The target is an RNA polymerase sigma factor (Sigma-70 family) from Micromonosporaceae.

Target sequence: MVTADAADPHSRPRFEEQQALTDLLAGLSDERREAFVVTQVLGLSYAEAAEVCECPVGTIRSRVARAREDLVTAMSHPAARVS

Starting nanobody, numbered sequentially along the chain: QVQLVESGGGLVQAGDSLRLSCAASGRTDSIPAMAWFRQAPGKEREFVAAIILSDGSTYYADSVRGRFTISKDNAKNTVNLRMNSLKSEDTAIYYCAASWLRSRKLVRLARAYQYWGQGTQVTVSS

Structure prediction before any mutation:
């Protein structure tokens, strides 16, 4: 259950949520961020991501899993790294 | 958090040259690629040119190869697009974009770019 944030009632698309995700992703290692973005944002299969990232499929799988853990940790401290 | 600001757009005549600049600020130290895309009215956004900031490798859409040049100025965190021999077909809003992704296979794909400028209008009249 997530309380609605009423701090910024702009009628724009979810631009502010995209900015927040981008900021969280900036804190990941380059490899984990790339694996996460190509699979979860761009929608590549793990096999396609392995080809693009030039690594084994199992490595993509572990990088995505670790990226998720890192993001959970970062969301627990949302102000830890700003700008 | 990376901010991109385009400049240099305007109205020119066919055959003229124009230079666009994109200034990047914020956390730019881990941005491996920057690119220009454009969107004409009623059309989808299309790739124009990209540069890999680590080694200067460049990529161009077929429609602009030989006429446009993308370059970087590392001292100023600026990427430029010099546009020569402009045609009416080049009329569009030009967007600067930046990507965290290191793969060169994705440089032409708009969805691979995480940061975008607001765009600058280029209009080429006959």
């Amino acid at each position: 259950m997530v309380t609605a944030d009423a701090a910024d009632p702009h009628s724009r698309p979810r631009f502010e949520e995209q900015q927040a995700l981008t900021d969280l992703l900036a804190g990941l290692s380059d490899e984990r961020r790339e694996a996460f973005v190509v699979t979860q944002v761009l929608g590549l299969s793990y096999a396609e991501a392995a080809e693009v990232c030039e690594c084994p499929v199992g490595t993509i799988r572990s990088r995505v899993a670790r990226a998720r853990e890192d993001l959970v940790t970062a969301m627990s401290h949302p102000a830890a790294r700003v700008s | 958090q990376v901010q991109l600001v385009e400049s240099g757009g305007g109205l020119v005549q066919a055959g003229d040259s124009l230079r666009l600049s994109c200034a990047a600020s914020g956390r730019t130290d881990s941005i491996p690629a920057m690119a220009w895309f454009r969107q004409a009215p009623g059309k989808e956004r299309e790739f124009v040119a990209a540069i890999i900031l680590s080694d200067g490798s460049t990529y161009y859409a077929d429609s602009v190869r030989g006429r446009f040049t993308i370059s970087k100025d590392n001292a100023k965190n600026t990427v430029n697009l010099r546009m020569n021999s402009l045609k009416s077909e080049d009329t569009a809003i030009y967007y600067c974009a930046a990507s965290w992704l290191r793969s060169r296979k994705l440089v032409r794909l708009a969805r691979a770019y995480q940061y975008w400028g607001q765009g600058t209008q280029v209009t080429v009249s006959s």

Every structure and outcome here is computed, and none comes from a binding measurement.

## Mutant 1

What does R111K, in the binder's CDR3, do to the starting design?

Result: It is predicted to be damaging, so the starting design remains the baseline, the best design so far. Binder Arg111 lies against target Leu42 and hydrogen bonds to the backbone of Val41 and Leu42. The lysine mutant cannot be placed reliably. Lysine keeps the charge, which suggests that arginine's reach and forked hydrogen-bonding tip matter.

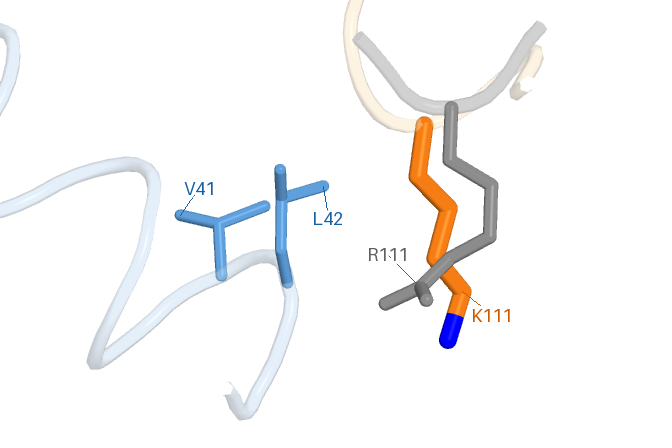
R111K near target Val41 and Leu42, with the old side chain gray, the new one orange and target residues blue. Here and below, any dashes link polar atoms that lie close in one sampled model; the description keeps to bonds found in a majority of the models.

## Mutant 2

How does R27V+L101N+R102F fare?

Result: A weaker binder is expected, and the baseline stays. Binder Arg27, in CDR1, only grazes target Ala26. In CDR3, Leu101 rests on target Glu34 and Val37, while Arg102 holds Glu34 through a salt bridge and a backbone hydrogen bond. The mutant's position is uncertain. Phenylalanine cannot form that salt bridge, but no edit can be blamed alone.

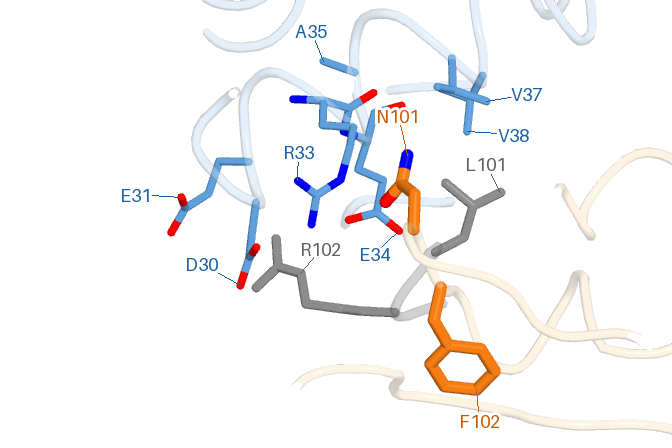
L101N+R102F overlaid on the baseline pose, near target Glu34 and Val37.

## Mutant 3

What follows from L101R+L106F+R111Q?

Result: These CDR3 edits are predicted to destabilize the complex greatly and are dropped. They replace the binder's contacts with target Glu34 and Val37 (Leu101), Val52 (Leu106), and Val41 and Leu42 (Arg111). No dependable binding mode emerges. A charge beside Val37 and a shorter reach at 111 are plausible but unseparated causes.

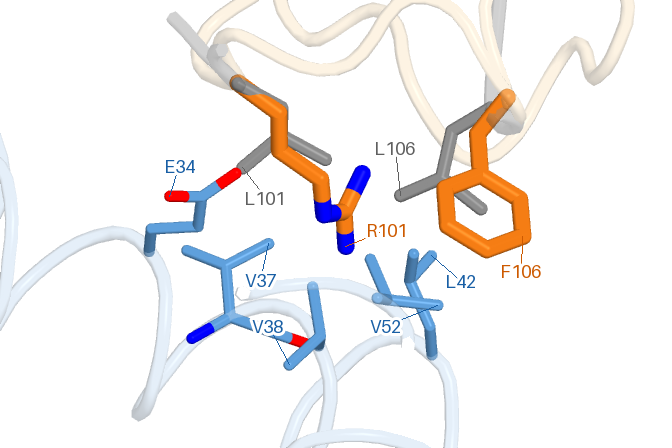
L101R+L106F overlaid on the baseline pose, near target Val37, Val38, Leu42 and Val52.

## Mutant 4

What about W100E+R102E+R111G?

Result: The combination is predicted to be harmful and is not kept. Binder Trp100, in CDR3, covers target Thr22, Leu25 and Arg33. The mutant, which finds no clear docking position, trades that ring for an acid and strips away the Arg111 side chain. Glu102 may also repel target Glu34, the former arginine's partner.

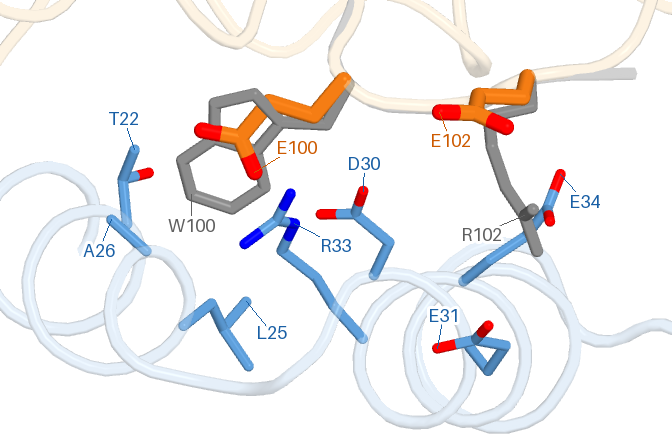
W100E+R102E overlaid on the baseline pose, near target Leu25, Arg33 and Glu34.

## Mutant 5

How does R27D+W100S+R102L compare?

Result: Binding is expected to weaken, leaving the baseline unchanged. The mutant's placement is unresolved. Serine is too small to cover the target patch under binder Trp100, and leucine cannot pair with target Glu34. Either loss could matter more than Arg27's faint contact with target Ala26.

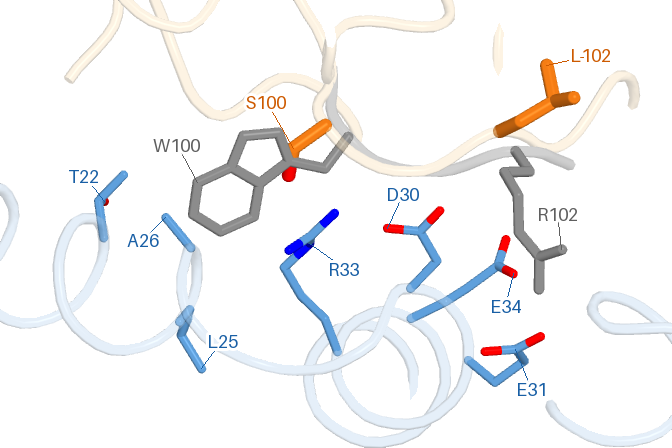
W100S+R102L overlaid on the baseline pose, near target Thr22, Leu25, Arg33 and Glu34.

## Mutant 6

What does L101D+Q114R do?

Result: The pair is predicted to be tolerated, with no clear gain, and is not adopted. The binder docks differently. Asp101 forms a salt bridge with target Arg33, replacing leucine's contacts with Glu34 and Val37. In CDR3, Arg114 brushes target Pro13 and Gln18, whereas Gln114 has no lasting partner. The new pairing may offset the lost nonpolar contact.

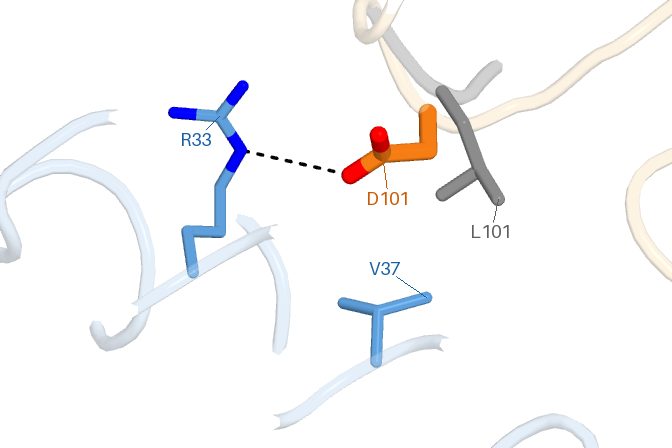
L101D near target Arg33 and Val37, with the old binder overlaid on the new pose.

## Mutant 7

And L101K+K105N?

Result: This mutant is expected to be a much weaker binder and is set aside. It has no trustworthy docked position. Binder Lys105, in CDR3, only skims target Glu51, so suspicion falls on position 101. Lysine there brings a charge to target Val37 and, unlike aspartate, cannot pair with Arg33, though the edits are not tested apart.

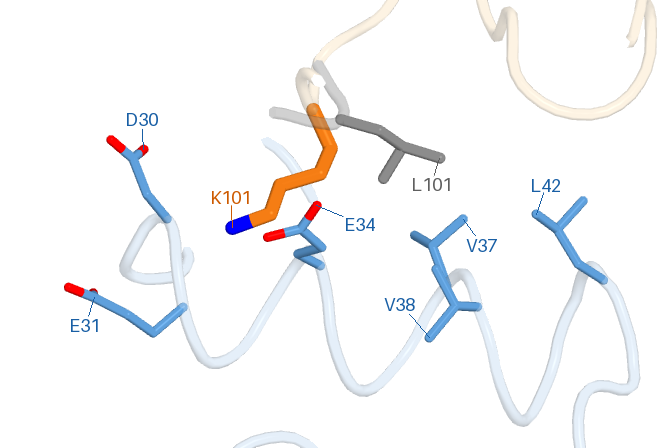
L101K overlaid on the baseline pose, near target Glu34, Val37 and Val38.

## Mutant 8

What comes of L101N+S103K?

Result: The edits are predicted to destabilize the complex, so the baseline holds. Binder Ser103, in CDR3, sits against target Val52, hydrogen bonds to its backbone, and makes a backbone hydrogen bond with Glu34. Lysine may disturb that arrangement, and Asn101 offers target Val37 less nonpolar surface. With the mutant's pose uncertain, both remain guesses.

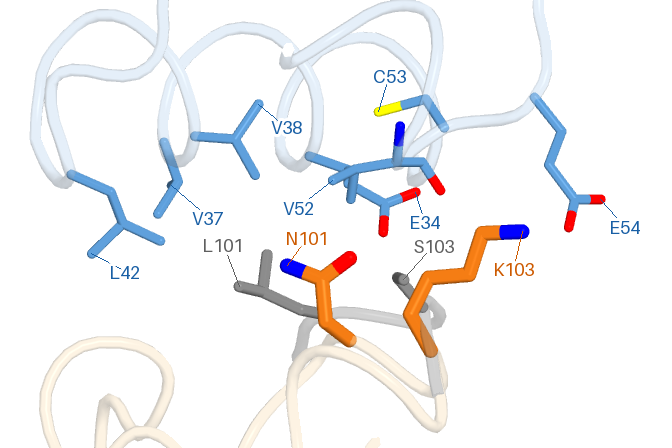
L101N+S103K overlaid on the baseline pose, near target Glu34, Val37 and Val52.

## Mutant 9

What does W100F do on its own?

Result: It is predicted to be highly advantageous and becomes the baseline. Binder Phe100 keeps tryptophan's contacts with target Leu25 and Arg33 and exchanges Thr22 for Ala26. Binder Gln114 now settles against Thr22. The smaller ring probably fits this helical surface better while still offering a broad, flat face.

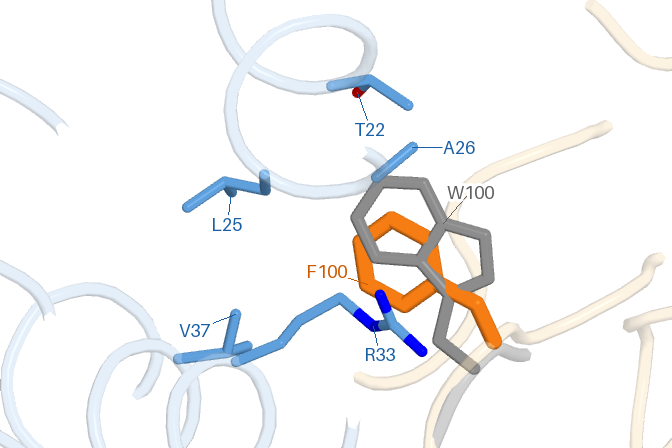
W100F among target Thr22, Leu25, Ala26 and Arg33.

## Mutant 10

How does Q114N affect the new baseline?

Result: The edit is predicted to be very damaging and is discarded. Binder Gln114 leans on target Thr22, but asparagine, shorter by one carbon, hardly reaches it. Binder Lys105 gains contact with target Val52 without making up the loss. Reach seems to matter here, though the small contact change does not fully explain so large an effect.

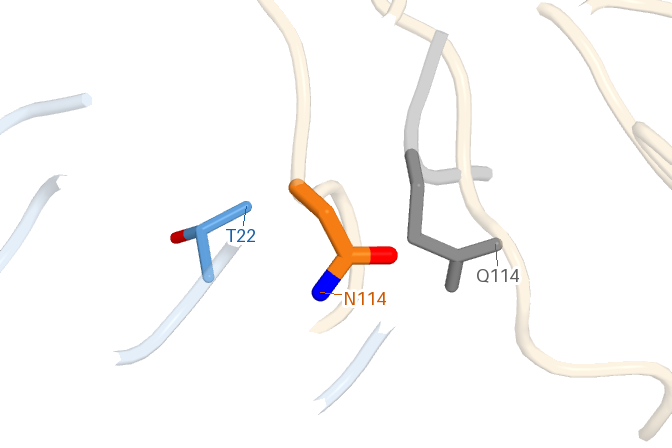
Q114N beside target Thr22.

## Mutant 11

What happens with P32K, in CDR1?

Result: It is predicted to stabilize the complex and is carried forward. Binder Pro32 has no lasting target contact, whereas Lys32 lies against target Asp30 and forms a salt bridge with it. That pairing apparently outweighs the like charge of nearby target Arg33.

The pose also shifts. Binder Ser30 meets target Ala26, Phe100 meets Thr22, and Leu101 meets Val38. Binder Arg102 leaves target Asp30, and hydrogen bonds from Ser103 to Glu34 and from Lys105 to Glu51 disappear.

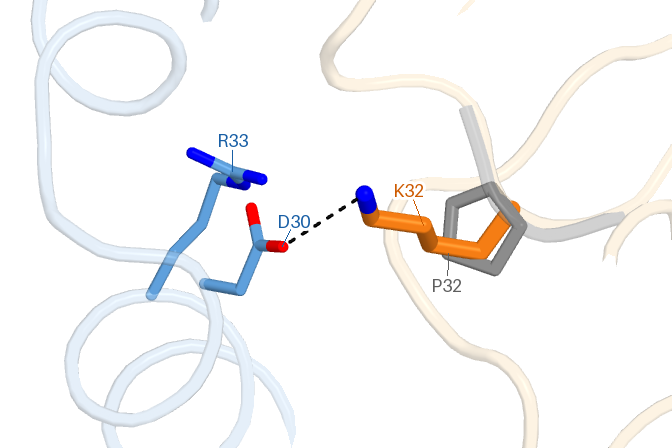
P32K near target Asp30 and Arg33, with the old binder overlaid on the new pose.

## Mutant 12

How does K32N+F100L fare?

Result: Much weaker binding is expected, so both edits are dropped. Binder Asn32 loses the salt bridge to target Asp30. Leu100 retains target Ala26 and Arg33 but loses Thr22 and Leu25. Binder Arg102 gains a salt bridge with target Glu31, while Arg104 loses one with Glu54. The missing charge at 32 and ring at 100 may both contribute.

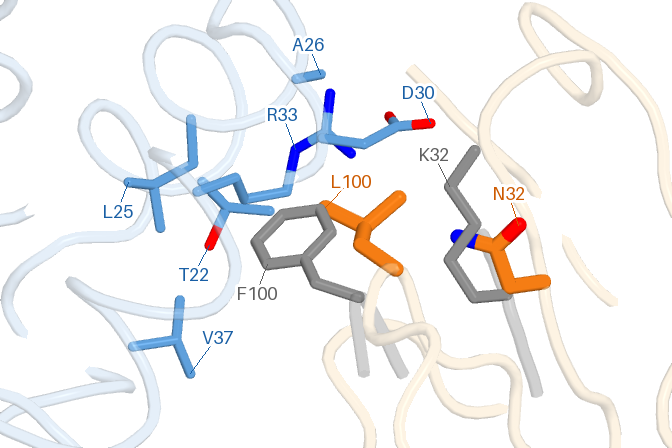
K32N+F100L near target Thr22, Leu25, Asp30 and Arg33.

## Mutant 13

What is the effect of D55S+S103Q+A110E?

Result: The set is predicted to be helpful, and all of it enters the baseline. Binder Ser103 by now only grazes target Glu34 and Val52. The longer Gln103 hydrogen bonds to Glu34 and rests against Val52 and Cys53. Binder positions 55 (CDR2) and 110 (CDR3) have no stable contact before or after, making glutamine the likeliest contributor, though it is not tested alone.

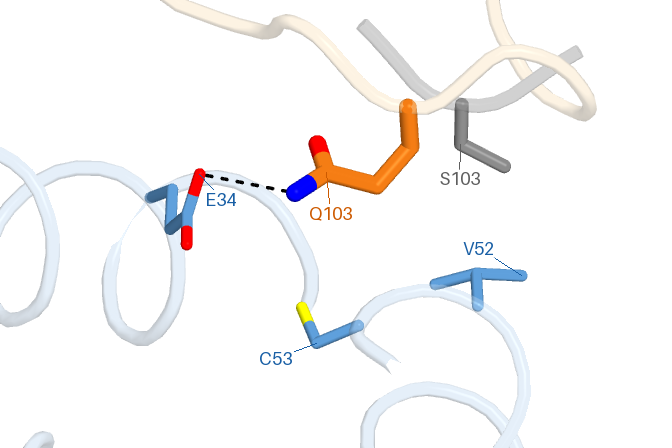
S103Q beside target Glu34, Val52 and Cys53.

## Mutant 14

What does L106N do?

Result: It is predicted to be severely harmful and is not kept. Binder Leu106 lightly contacts target Val38, Leu42 and Val52, and with asparagine the complex has no well-defined arrangement. Those nonpolar side chains offer an amide no hydrogen-bond partner, so this position probably needs to be hydrophobic.

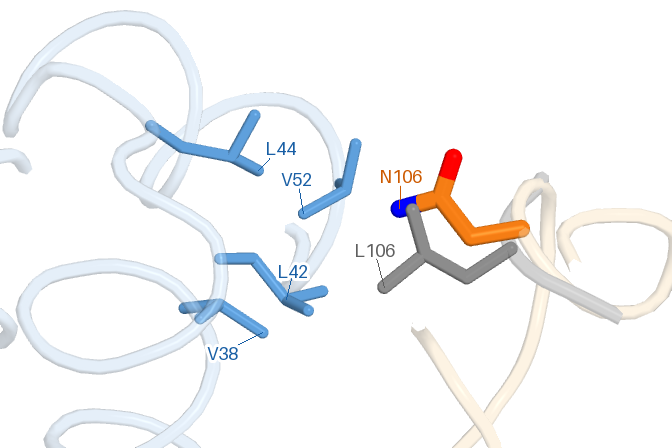
L106N overlaid on the baseline pose, near target Val38, Leu42 and Val52.

## Mutant 15

What about R27Q+F100S+Y115L?

Result: A far weaker binder is expected, and the baseline stands. Binder Gln27 loses arginine's contact with target Ala26. Ser100 keeps only target Arg33, giving up Thr22, Leu25 and Ala26. At the end of CDR3, Leu115 scarcely reaches target Thr22, on which Tyr115 rests. All the edits uncover the same helix, and their costs cannot be separated.

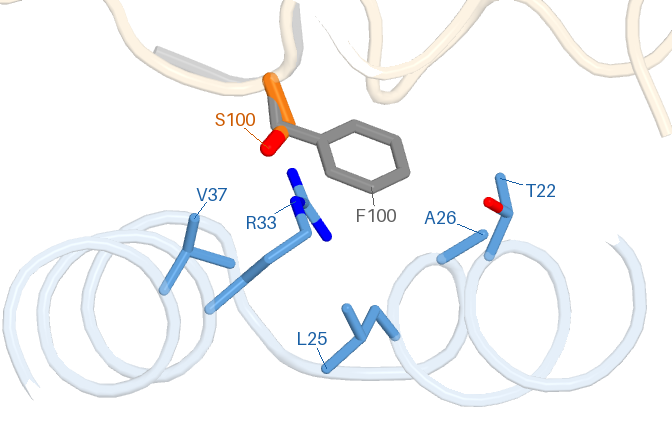
F100S near target Thr22, Leu25, Ala26 and Arg33.

## Mutant 16

How does R27W+L106F compare?

Result: The pair is predicted to be advantageous and becomes the baseline. Binder Phe106 presses against target Val38, Leu42 and Val52, which leucine only skims, while Trp27 gives up the contact with target Ala26. The pose shifts, bringing binder Leu101 onto target Leu42. Binder Lys32 and Gln103 lose their close contact with target Asp30 and Cys53, respectively, and Lys105 loses a salt bridge with Glu51.

Better filling of the hydrophobic patch is the likely reason, though L106F is never tested alone. Its presence in mutant 3 suggests that the accompanying edits, or the earlier baseline, explain that loss.

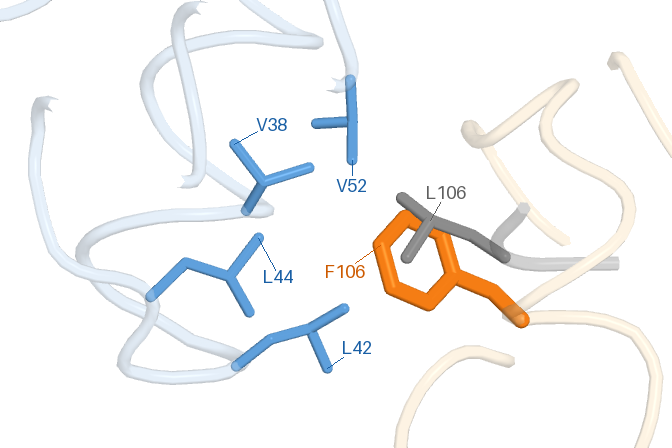
L106F among target Val38, Leu42 and Val52.

## What the target wants

The best design is mutant 16, which carries R27W+P32K+D55S+W100F+S103Q+L106F+A110E. It is predicted to bind far better than the start, with a confidently modelled interface.

Final sequence: QVQLVESGGGLVQAGDSLRLSCAASGWTDSIKAMAWFRQAPGKEREFVAAIILSSGSTYYADSVRGRFTISKDNAKNTVNLRMNSLKSEDTAIYYCAASFLRQRKFVRLERAYQYWGQGTQVTVSS

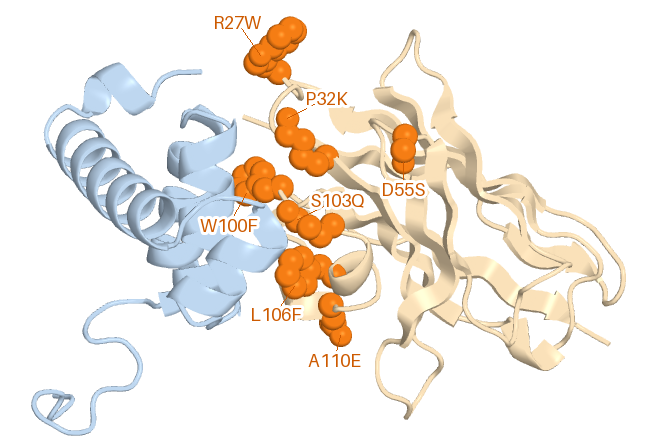
The final complex, with the target pale blue, the binder pale orange and side chains that differ from the start as orange spheres.

The predictions favor covering two largely nonpolar patches with CDR3. On target Thr22, Leu25, Ala26 and Arg33, they favor phenylalanine at binder position 100 over tryptophan, with Tyr115 also against Thr22. On target Val37, Val38, Leu42 and Val52, they favor hydrophobic side chains: Leu101 and Phe106, supported by Leu109.

Among polar contacts, they favor positive charges facing the target's acids, with binder Lys32 at Asp30 and Arg102 at Glu34. Binder Gln103 adds a hydrogen bond to Glu34, and Arg111 reaches the backbone of target Leu42. Binder positions 27, 55 and 110 show no direct role in the final interface.

The clearest things to avoid, each predicted to be damaging alone, are lysine at 111 and asparagine at 106 or 114. Combined edits also argue, less firmly, against removing the ring at 100, losing the charge at 32 or 102, or placing a positive charge at 101.